# Designing a minibinder against an archaeal acylphosphatase

The target is acylphosphatase from Thermoplasma acidophilum, a member of a family of small enzymes that hydrolyze acyl phosphates. The binding site spans a helix, the neighboring β-strands and some nearby loop residues.

Target sequence: MWIDIGDAFLALHNADHKTISHGDLLCPIMLVTKRVLFYGRVQGINFRSNTLSKALELNVKGWVMNRIDGSVEAYFSGELCDVMSLINYCVSDMPYAVVKRYDVYDIPYMEFPDFRIKR

Starting minibinder, 94 residues: MSAFARIYERLSEKLGGVSLVSFVEALYITSPASKDMRELFRRAARMNEEQEEQFAELLVELYRQYKVKRRMEHEEREEILRKVEAILKAAENQ

Here is the predicted structure of the unmutated complex.
Amino acid sequence: MWIDIGDAFLALHNADHKTISHGDLLCPIMLVTKRVLFYGRVQGINFRSNTLSKALELNVKGWVMNRIDGSVEAYFSGELCDVMSLINYCVSDMPYAVVKRYDVYDIPYMEFPDFRIKR
Amino acid sequence: MSAFARIYERLSEKLGGVSLVSFVEALYITSPASKDMRELFRRAARMNEEQEEQFAELLVELYRQYKVKRRMEHEEREEILRKVEAILKAAENQ
């Protein structure tokens, strides 16, 4: 029987005891690290600086960098829902960006001291 | 049982099991223009059983792109999001 899938199920599954961050009913408290590659019109439009500003707002750590092939690569580390919100921002709300495709890799959780633009 | 618990059950059945984490990830992708999961929950609560099944099938497609292929193409994602919005709007009008 499913009562409130966020709070009860997550507490049993992950041993985290707080299940909320941005959606009180269905946001598990879980620390994740994701490696993301963004492709399309993603360089030369302040993608990295806008990502940095949003990451600070969401308390997501890691880094973002331009790659030689024209893509943007990032490591996003933080609470699951905050990391997902940051990815959605980059894909859907990034000024002037056209993200034609993005790739997401689950990385074992890594702590970062801050969020940086990486060269 | 809430609509989301039923949808999670349907998704798990179709995929032979799915983690709560993967389910939450798929839900976030269905609302890329909004950070407010409460709005998605509110809208989804209006779905009938047929609409819940349709929504779960769209989540299967997103899961396969996001977790299996690890690649989200813009046009494919936009088509799925359009179908999600159509289901949610239909549920609001019944």

All structures and effects described here are a model's predictions, plausible but untested by experiment. Each mutant is made from the best design so far, the working design, and compared with it. Mutations always refer to the binder.

## 1. H74→I

Binder H74, in helix 5, rests against target K100 and shares a backbone hydrogen bond with it. The mutation is predicted to improve binding.

Isoleucine keeps both contacts and also reaches target V91, V99 and Y102, although binder R71 stops leaning on target D103. A branched hydrocarbon probably suits this largely nonpolar patch better than a polar ring. I74 enters the working design.

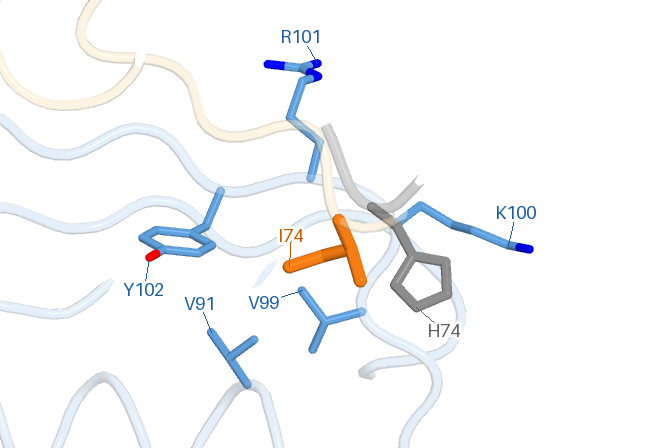
H74→I beside target V91, V99, K100 and Y102, with the old side chain gray, the new one orange and target residues blue. Throughout, dashed lines are the polar contacts of just the one model drawn; the text counts only contacts that most of the models share.

## 2. A5→I + F23→R + E73→D

Binder A5 grazes target I5 and G6, F23 lies against target F9, and E73 forms a salt bridge with target R101. Predicted affinity falls sharply.

The binder shifts position. Its new isoleucine meets target L12 and its arginine touches target F9 and H13, but D73 loses the salt bridge. Aspartate may be too short here, though any of the mutations could contribute.

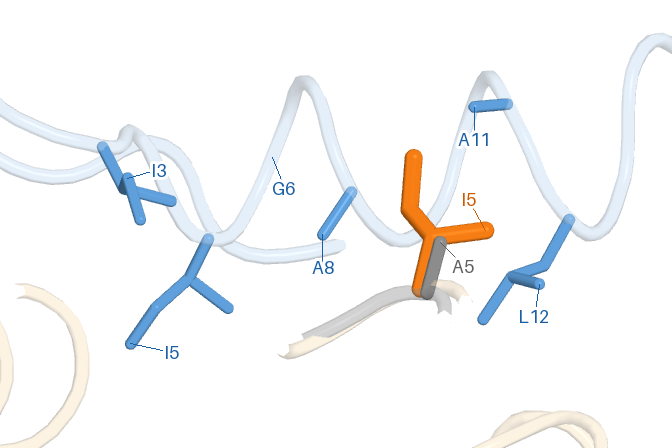
A5→I near target I5, G6, A8 and L12.

## 3. Y28→F + P32→R + M72→F

Binder Y28 covers target C81 and M84, with a backbone hydrogen bond to target N88. P32 brushes target N88 and S92, while M72 pairs backbones with target Y102 and leans on it. This mutant is expected to reduce affinity.

Both phenylalanines preserve the old contacts, and R32 adds a salt bridge to target D93. The contacts leave the loss unexplained.

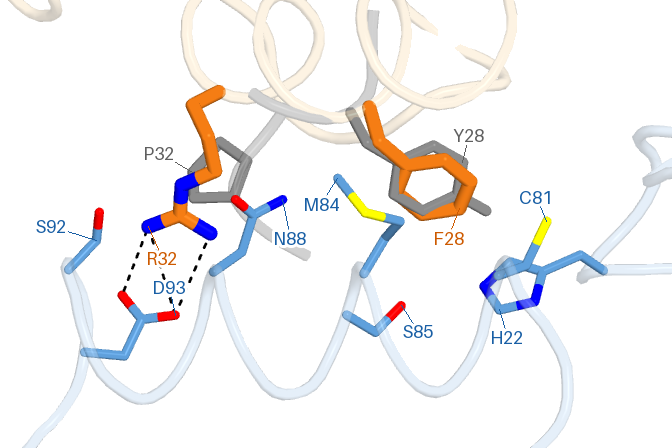
Y28→F and P32→R along target C81, M84, N88 and D93.

## 4. F41→Q + E73→S + I74→P

Binder F41 has no lasting target contact at this stage, E73 pairs with target R101, and I74 fills the patch around target V99. The combination is predicted to impair binding severely.

Q41 merely skims target L25, and S73 gives up the salt bridge. P74 touches only target K100 and loses the backbone hydrogen bond, plausibly because proline has no amide hydrogen to donate.

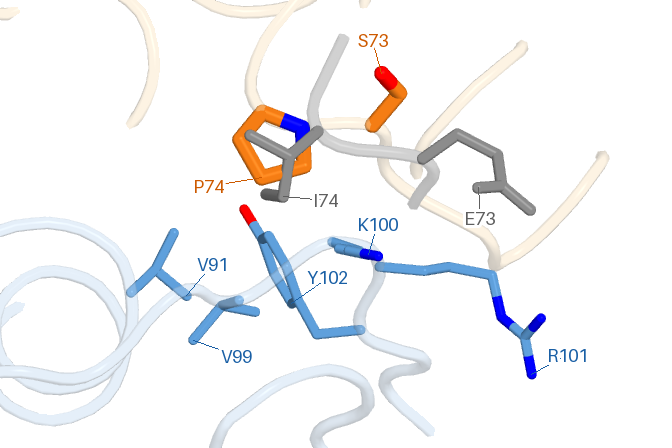
I74→P and E73→S beside target V99, K100, R101 and Y102.

## 5. M1→E + I74→P + R77→S

Binder M1 lightly touches target D4, I74 holds the nonpolar patch, and R77 skims target N88, V91, S92 and Y102. A large drop in affinity is predicted.

The binder moves, and neither E1 nor S77 holds a contact. P74 still reaches target V99, K100 and Y102, but the backbone bond is again missing, as is the salt bridge from binder E73. Proline is the shared suspect in mutants 4 and 5, though it is never tested alone.

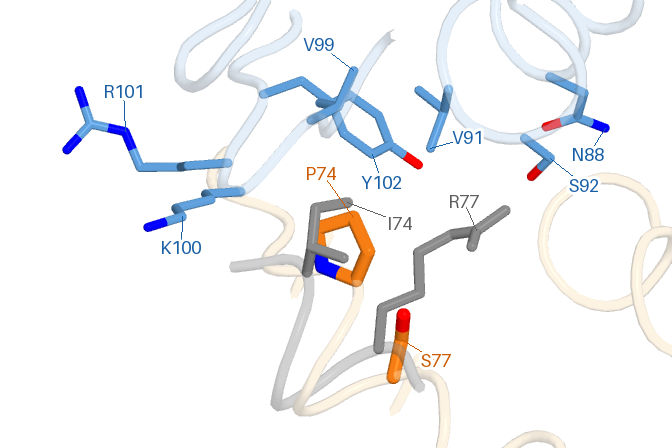
I74→P and R77→S near target V91, S92, K100 and Y102.

## 6. R38→F + M72→F + I74→F

Binder R38 grazes target D24 and L25, M72 lies along target Y102, and I74 sits next to it. Together, the phenylalanines are expected to reduce affinity greatly.

In a shifted pose, F38 brushes target H17 and I20, and F72 keeps methionine's contacts. F74 retains its backbone bond but loses target V91, V99 and Y102, suggesting that a rigid ring fits this patch poorly.

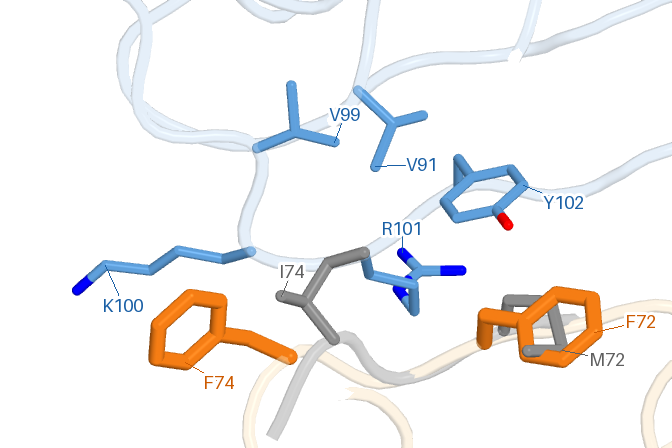
I74→F and M72→F facing target V91, V99, K100 and Y102.

## 7. Y28→F + F41→Q + M72→F

Binder Y28 sits on target C81 and M84, F41 has no steady partner, and M72 contacts target Y102. Predicted affinity falls.

F28 keeps the tyrosine's contacts, Q41 finds target L26, and F72 adds target V104, while binder I74 slips off target V91. Mutant 3 also combines F28 with F72, so one or both may carry a cost.

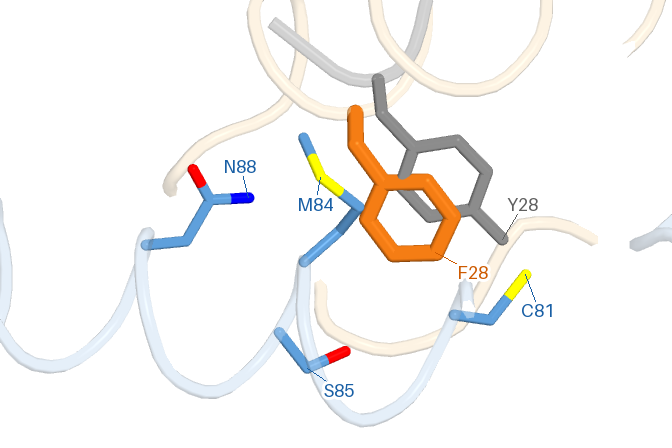
Y28→F against target C81, M84, S85 and N88.

## 8. E25→R + Y28→H + M72→D

Binder E25 forms a salt bridge with target K34 and lies across target L80 and M84, close to the like charge of target D106. Y28 covers target C81 and M84, and M72 leans on target Y102. The mutant is predicted to impair binding drastically.

The model finds no reliable placement for the binder, so new contacts are unknown. Reversing the charge beside target K34 and putting polar groups against nonpolar surfaces are both plausible causes.

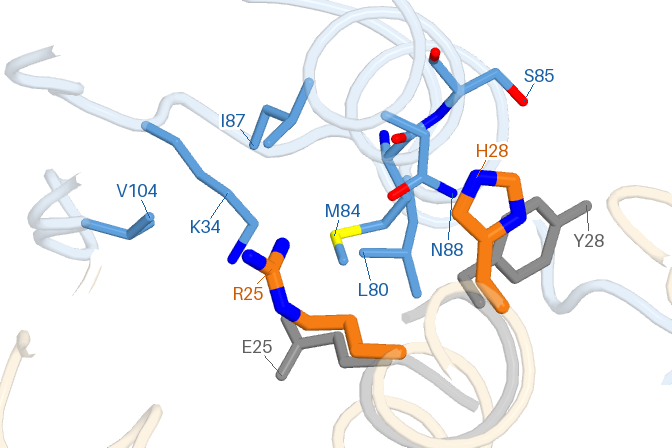
E25→R and Y28→H overlaid on the earlier pose, near target K34, L80, M84 and N88.

## 9. M1→L + E25→F + R77→S

Binder M1 and R77 touch the target only lightly, near its D4 and S92 respectively, while E25 pairs with target K34. Predicted affinity drops steeply.

Again the binding pose is too uncertain to read. Phenylalanine cannot form the salt bridge and may crowd the site, but R77→S, also present in mutant 5, could share responsibility.

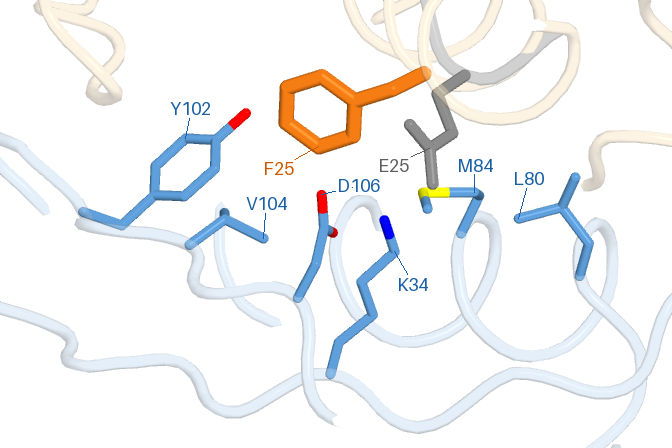
E25→F near target K34, L80, M84 and D106.

## 10. A33→V + A44→V + R64→Y

Binder A33 just reaches target N88, and A44 and R64 have no regular contact with the target. These mutations are expected to enhance affinity.

None of the new side chains holds a target contact, so their contacts offer no explanation. They may act indirectly, through the packing of the binder's helices. All three join the working design.

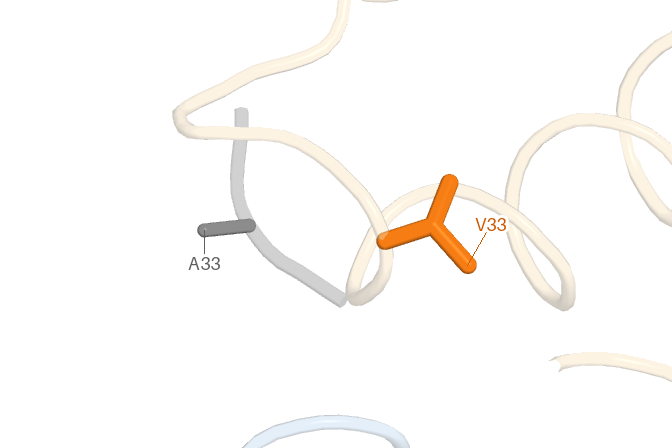
A33→V, with the old binder overlaid on the new pose and no target residue near enough to draw.

## 11. Y8→F + E25→S + R38→I

In the updated working design, binder Y8 touches target L12, E25 still pairs with target K34, and R38 forms a salt bridge with target D24. The changes are predicted to impair binding.

F8 and I38 have no stable partners, and S25 keeps only target M84. Binder L20 and V24 also lose target P28, and V21 loses target M30. The missing salt bridges and looser helix 2 packing probably both contribute.

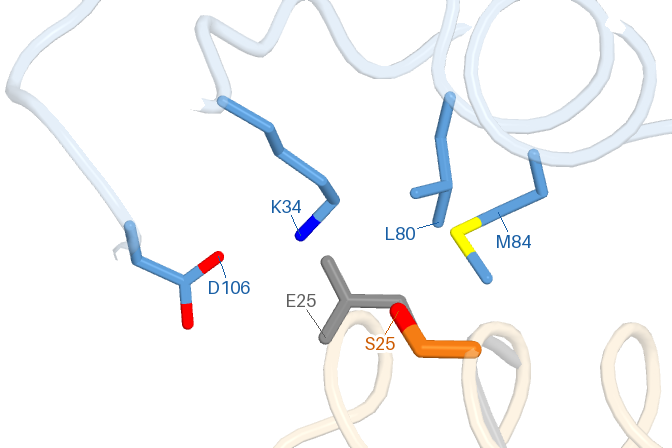
E25→S beside target K34, L80, M84 and D106.

## 12. V21→E + F41→A + R70→G

Binder V21 lies on target M30 and L80, and F41 now touches target I5 and L26. R70 leans on target Y105 and shares a backbone hydrogen bond with target V104. Predicted affinity rises.

E21 keeps valine's packing and adds a salt bridge to target K34, despite the nearby negative charge of target D106. A41 leaves the interface, and G70 retains just the backbone bond. The new bridge may help, but no mutant isolates it. All three mutations are carried forward.

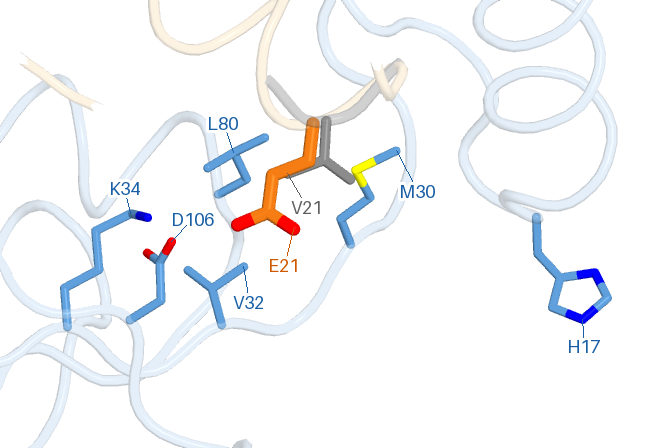
V21→E among target M30, K34, L80 and D106.

## 13. Y8→H + M37→K + Y66→S

Binder Y8 and M37 currently lack steady contacts. Y66, in helix 4, hydrogen-bonds to target K34 and nestles among target K34, M84, Y102 and V104. The mutant is expected to reduce affinity.

H8 stays clear of the target, and K37 gains a salt bridge to target D24. S66 loses all the tyrosine's contacts, and binder E21 loses its bridge to target K34. Emptying the space the ring filled is the likeliest cost.

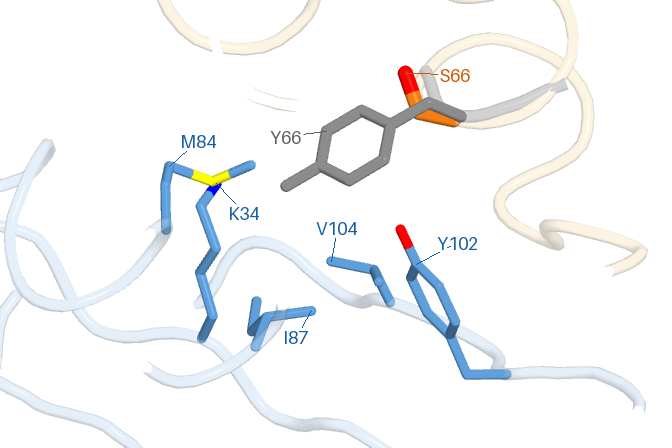
Y66→S amid target K34, M84, Y102 and V104.

## 14. A5→K + E21→F + I29→Y

Binder A5 has no consistent partner, E21 pairs with target K34 above target M30 and L80, and I29 brushes target M84, N88 and Y102. Here the model predicts much weaker binding.

The pose changes. K5 meets target L12, F21 touches target M30 and V32 without the salt bridge, and Y29 lands on target M84, which binder E25 loses. The added rings may push helix 2 out of place.

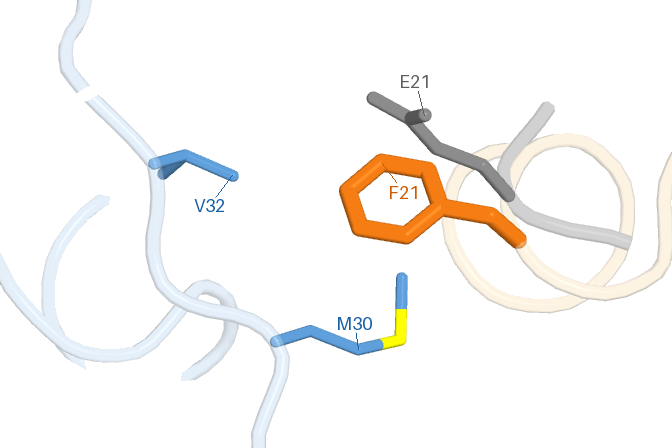
E21→F near target M30 and V32, with the old binder overlaid on the new pose.

## 15. Y66→W + M72→Y + I74→Y

Binder Y66 sits between target K34, M84, Y102 and V104, M72 runs along target Y102, and I74 covers the patch around target V99. These larger side chains are predicted to impair binding heavily.

W66 makes no lasting contact, perhaps because it is too big. Y72 preserves methionine's contacts, while Y74, like F74 before it, keeps only target K100. Extra bulk seems to buy less packing at binder positions 66 and 74.

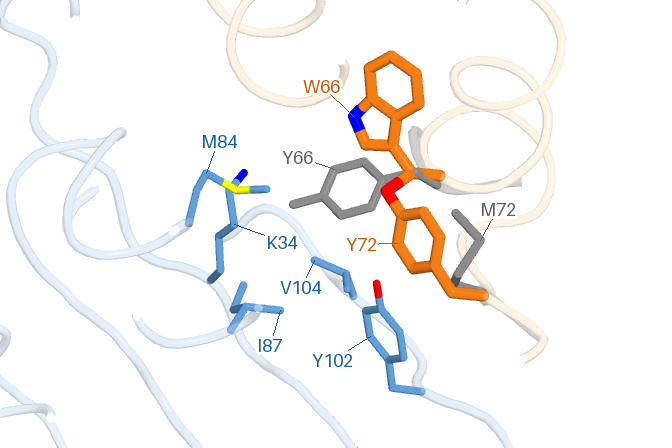
Y66→W and M72→Y near target K34, M84, Y102 and V104.

## 16. V24→I + Y66→F + E73→Q

Binder V24 touches target P28 and L80, Y66 hydrogen-bonds to target K34, and E73 now rests on target R101 without a salt bridge. Predicted affinity is essentially unchanged.

I24 adds target I5, and Q73 stays on target R101. F66 loses the hydrogen bond but keeps the packing, suggesting that the ring matters more than its hydroxyl. The working design stays as it is.

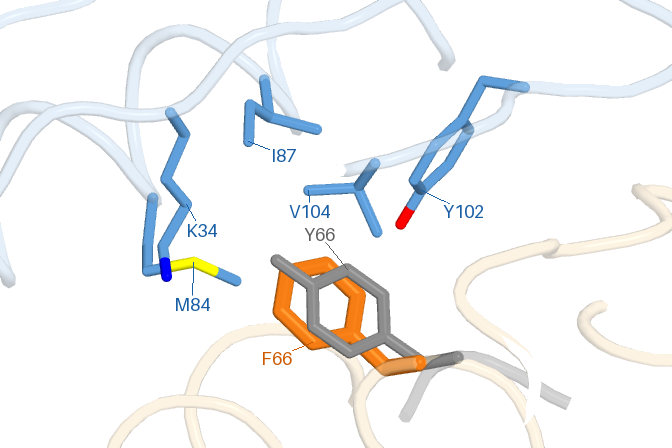
Y66→F among target K34, M84, Y102 and V104.

## 17. Y66→A + K67→R + E73→D

Binder Y66 fills its hollow beside target M84, K67 forms a salt bridge with target D106, and E73 lies against target R101. A loss of affinity is expected.

R67 preserves the bridge, but A66 loses touch with the target and D73 only skims target K100 and R101. As with S66, the missing ring is a likely cause, and the shorter aspartate may add to it.

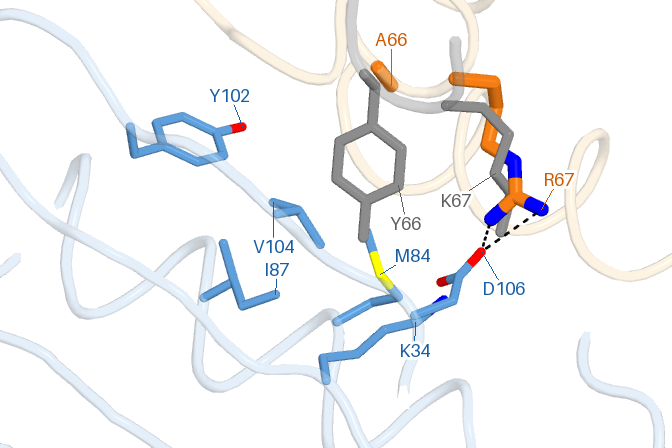
Y66→A and K67→R near target K34, M84, V104 and D106.

## 18. E21→R + M37→Y + Y66→F

Binder E21 pairs with target K34 close to target D106, M37 has no fixed partner, and Y66 both packs against and hydrogen-bonds to target K34. The mutant is predicted to leave binding about the same.

R21 trades partners, forming a salt bridge with target D106 while sitting near the like charge of target K34. It keeps target M30 and L80 and adds target V32. Y37 reaches target L26, and F66 again keeps the ring's packing. With opposite target charges side by side, binder position 21 seems able to use either sign. The mutations are not adopted.

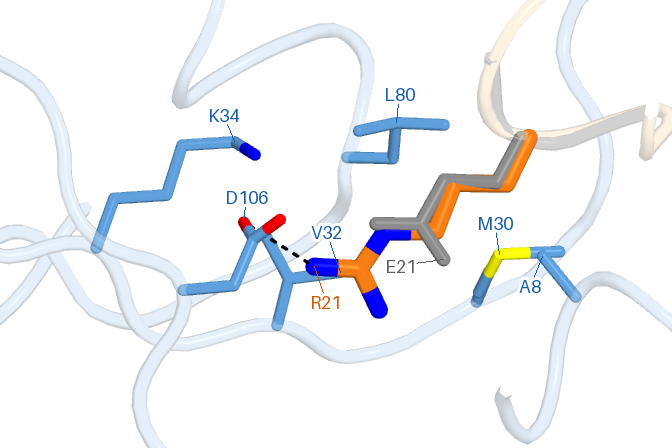
E21→R near target M30, K34, L80 and D106, with the old binder overlaid on the new pose.

## The final design

The best design is mutant 12, carrying V21→E + A33→V + F41→A + A44→V + R64→Y + R70→G + H74→I. It is predicted to bind far better than the starting design, and the model is confident in its interface.

Final sequence: MSAFARIYERLSEKLGGVSLESFVEALYITSPVSKDMRELARRVARMNEEQEEQFAELLVELYYQYKVKGRMEIEEREEILRKVEAILKAAENQ

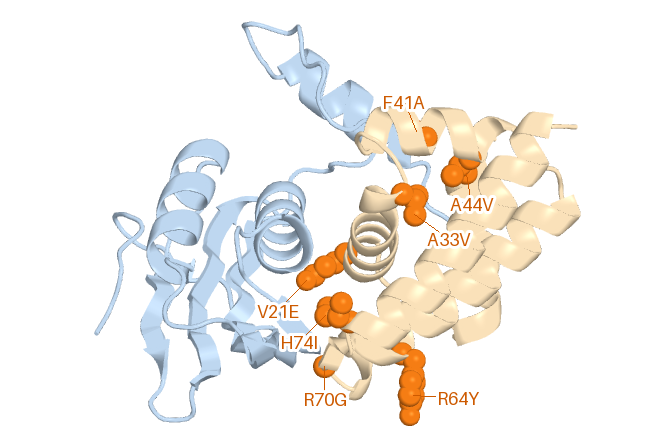
The final complex, with the target pale blue, the binder pale orange and side chains that differ from the start as orange spheres.

## What this target wants

Along the target's strand, the predictions favor backbone hydrogen bonds from binder positions 70, 72 and 74 to target V104, Y102 and K100. Position 74 does best with isoleucine, which reaches target V91, V99 and Y102; this is the only mutation tested alone. Methionine at binder 72 and a side chain as long as glutamate or glutamine at 73 accompany the better predictions.

At the center, the model prefers tyrosine or phenylalanine at binder 66, against target K34, M84, Y102 and V104. Binder helix 2 covers target P28, M30, L80, C81 and M84, chiefly through L20, V24 and Y28. The favored charges are glutamate at binder 25 for target K34, a long charged side chain of either sign at 21, and a positive residue at 67 for target D106.

The predictions argue against proline or large rings at binder 74, small residues or tryptophan at 66, and replacing E25, although each was tried only alongside other mutations.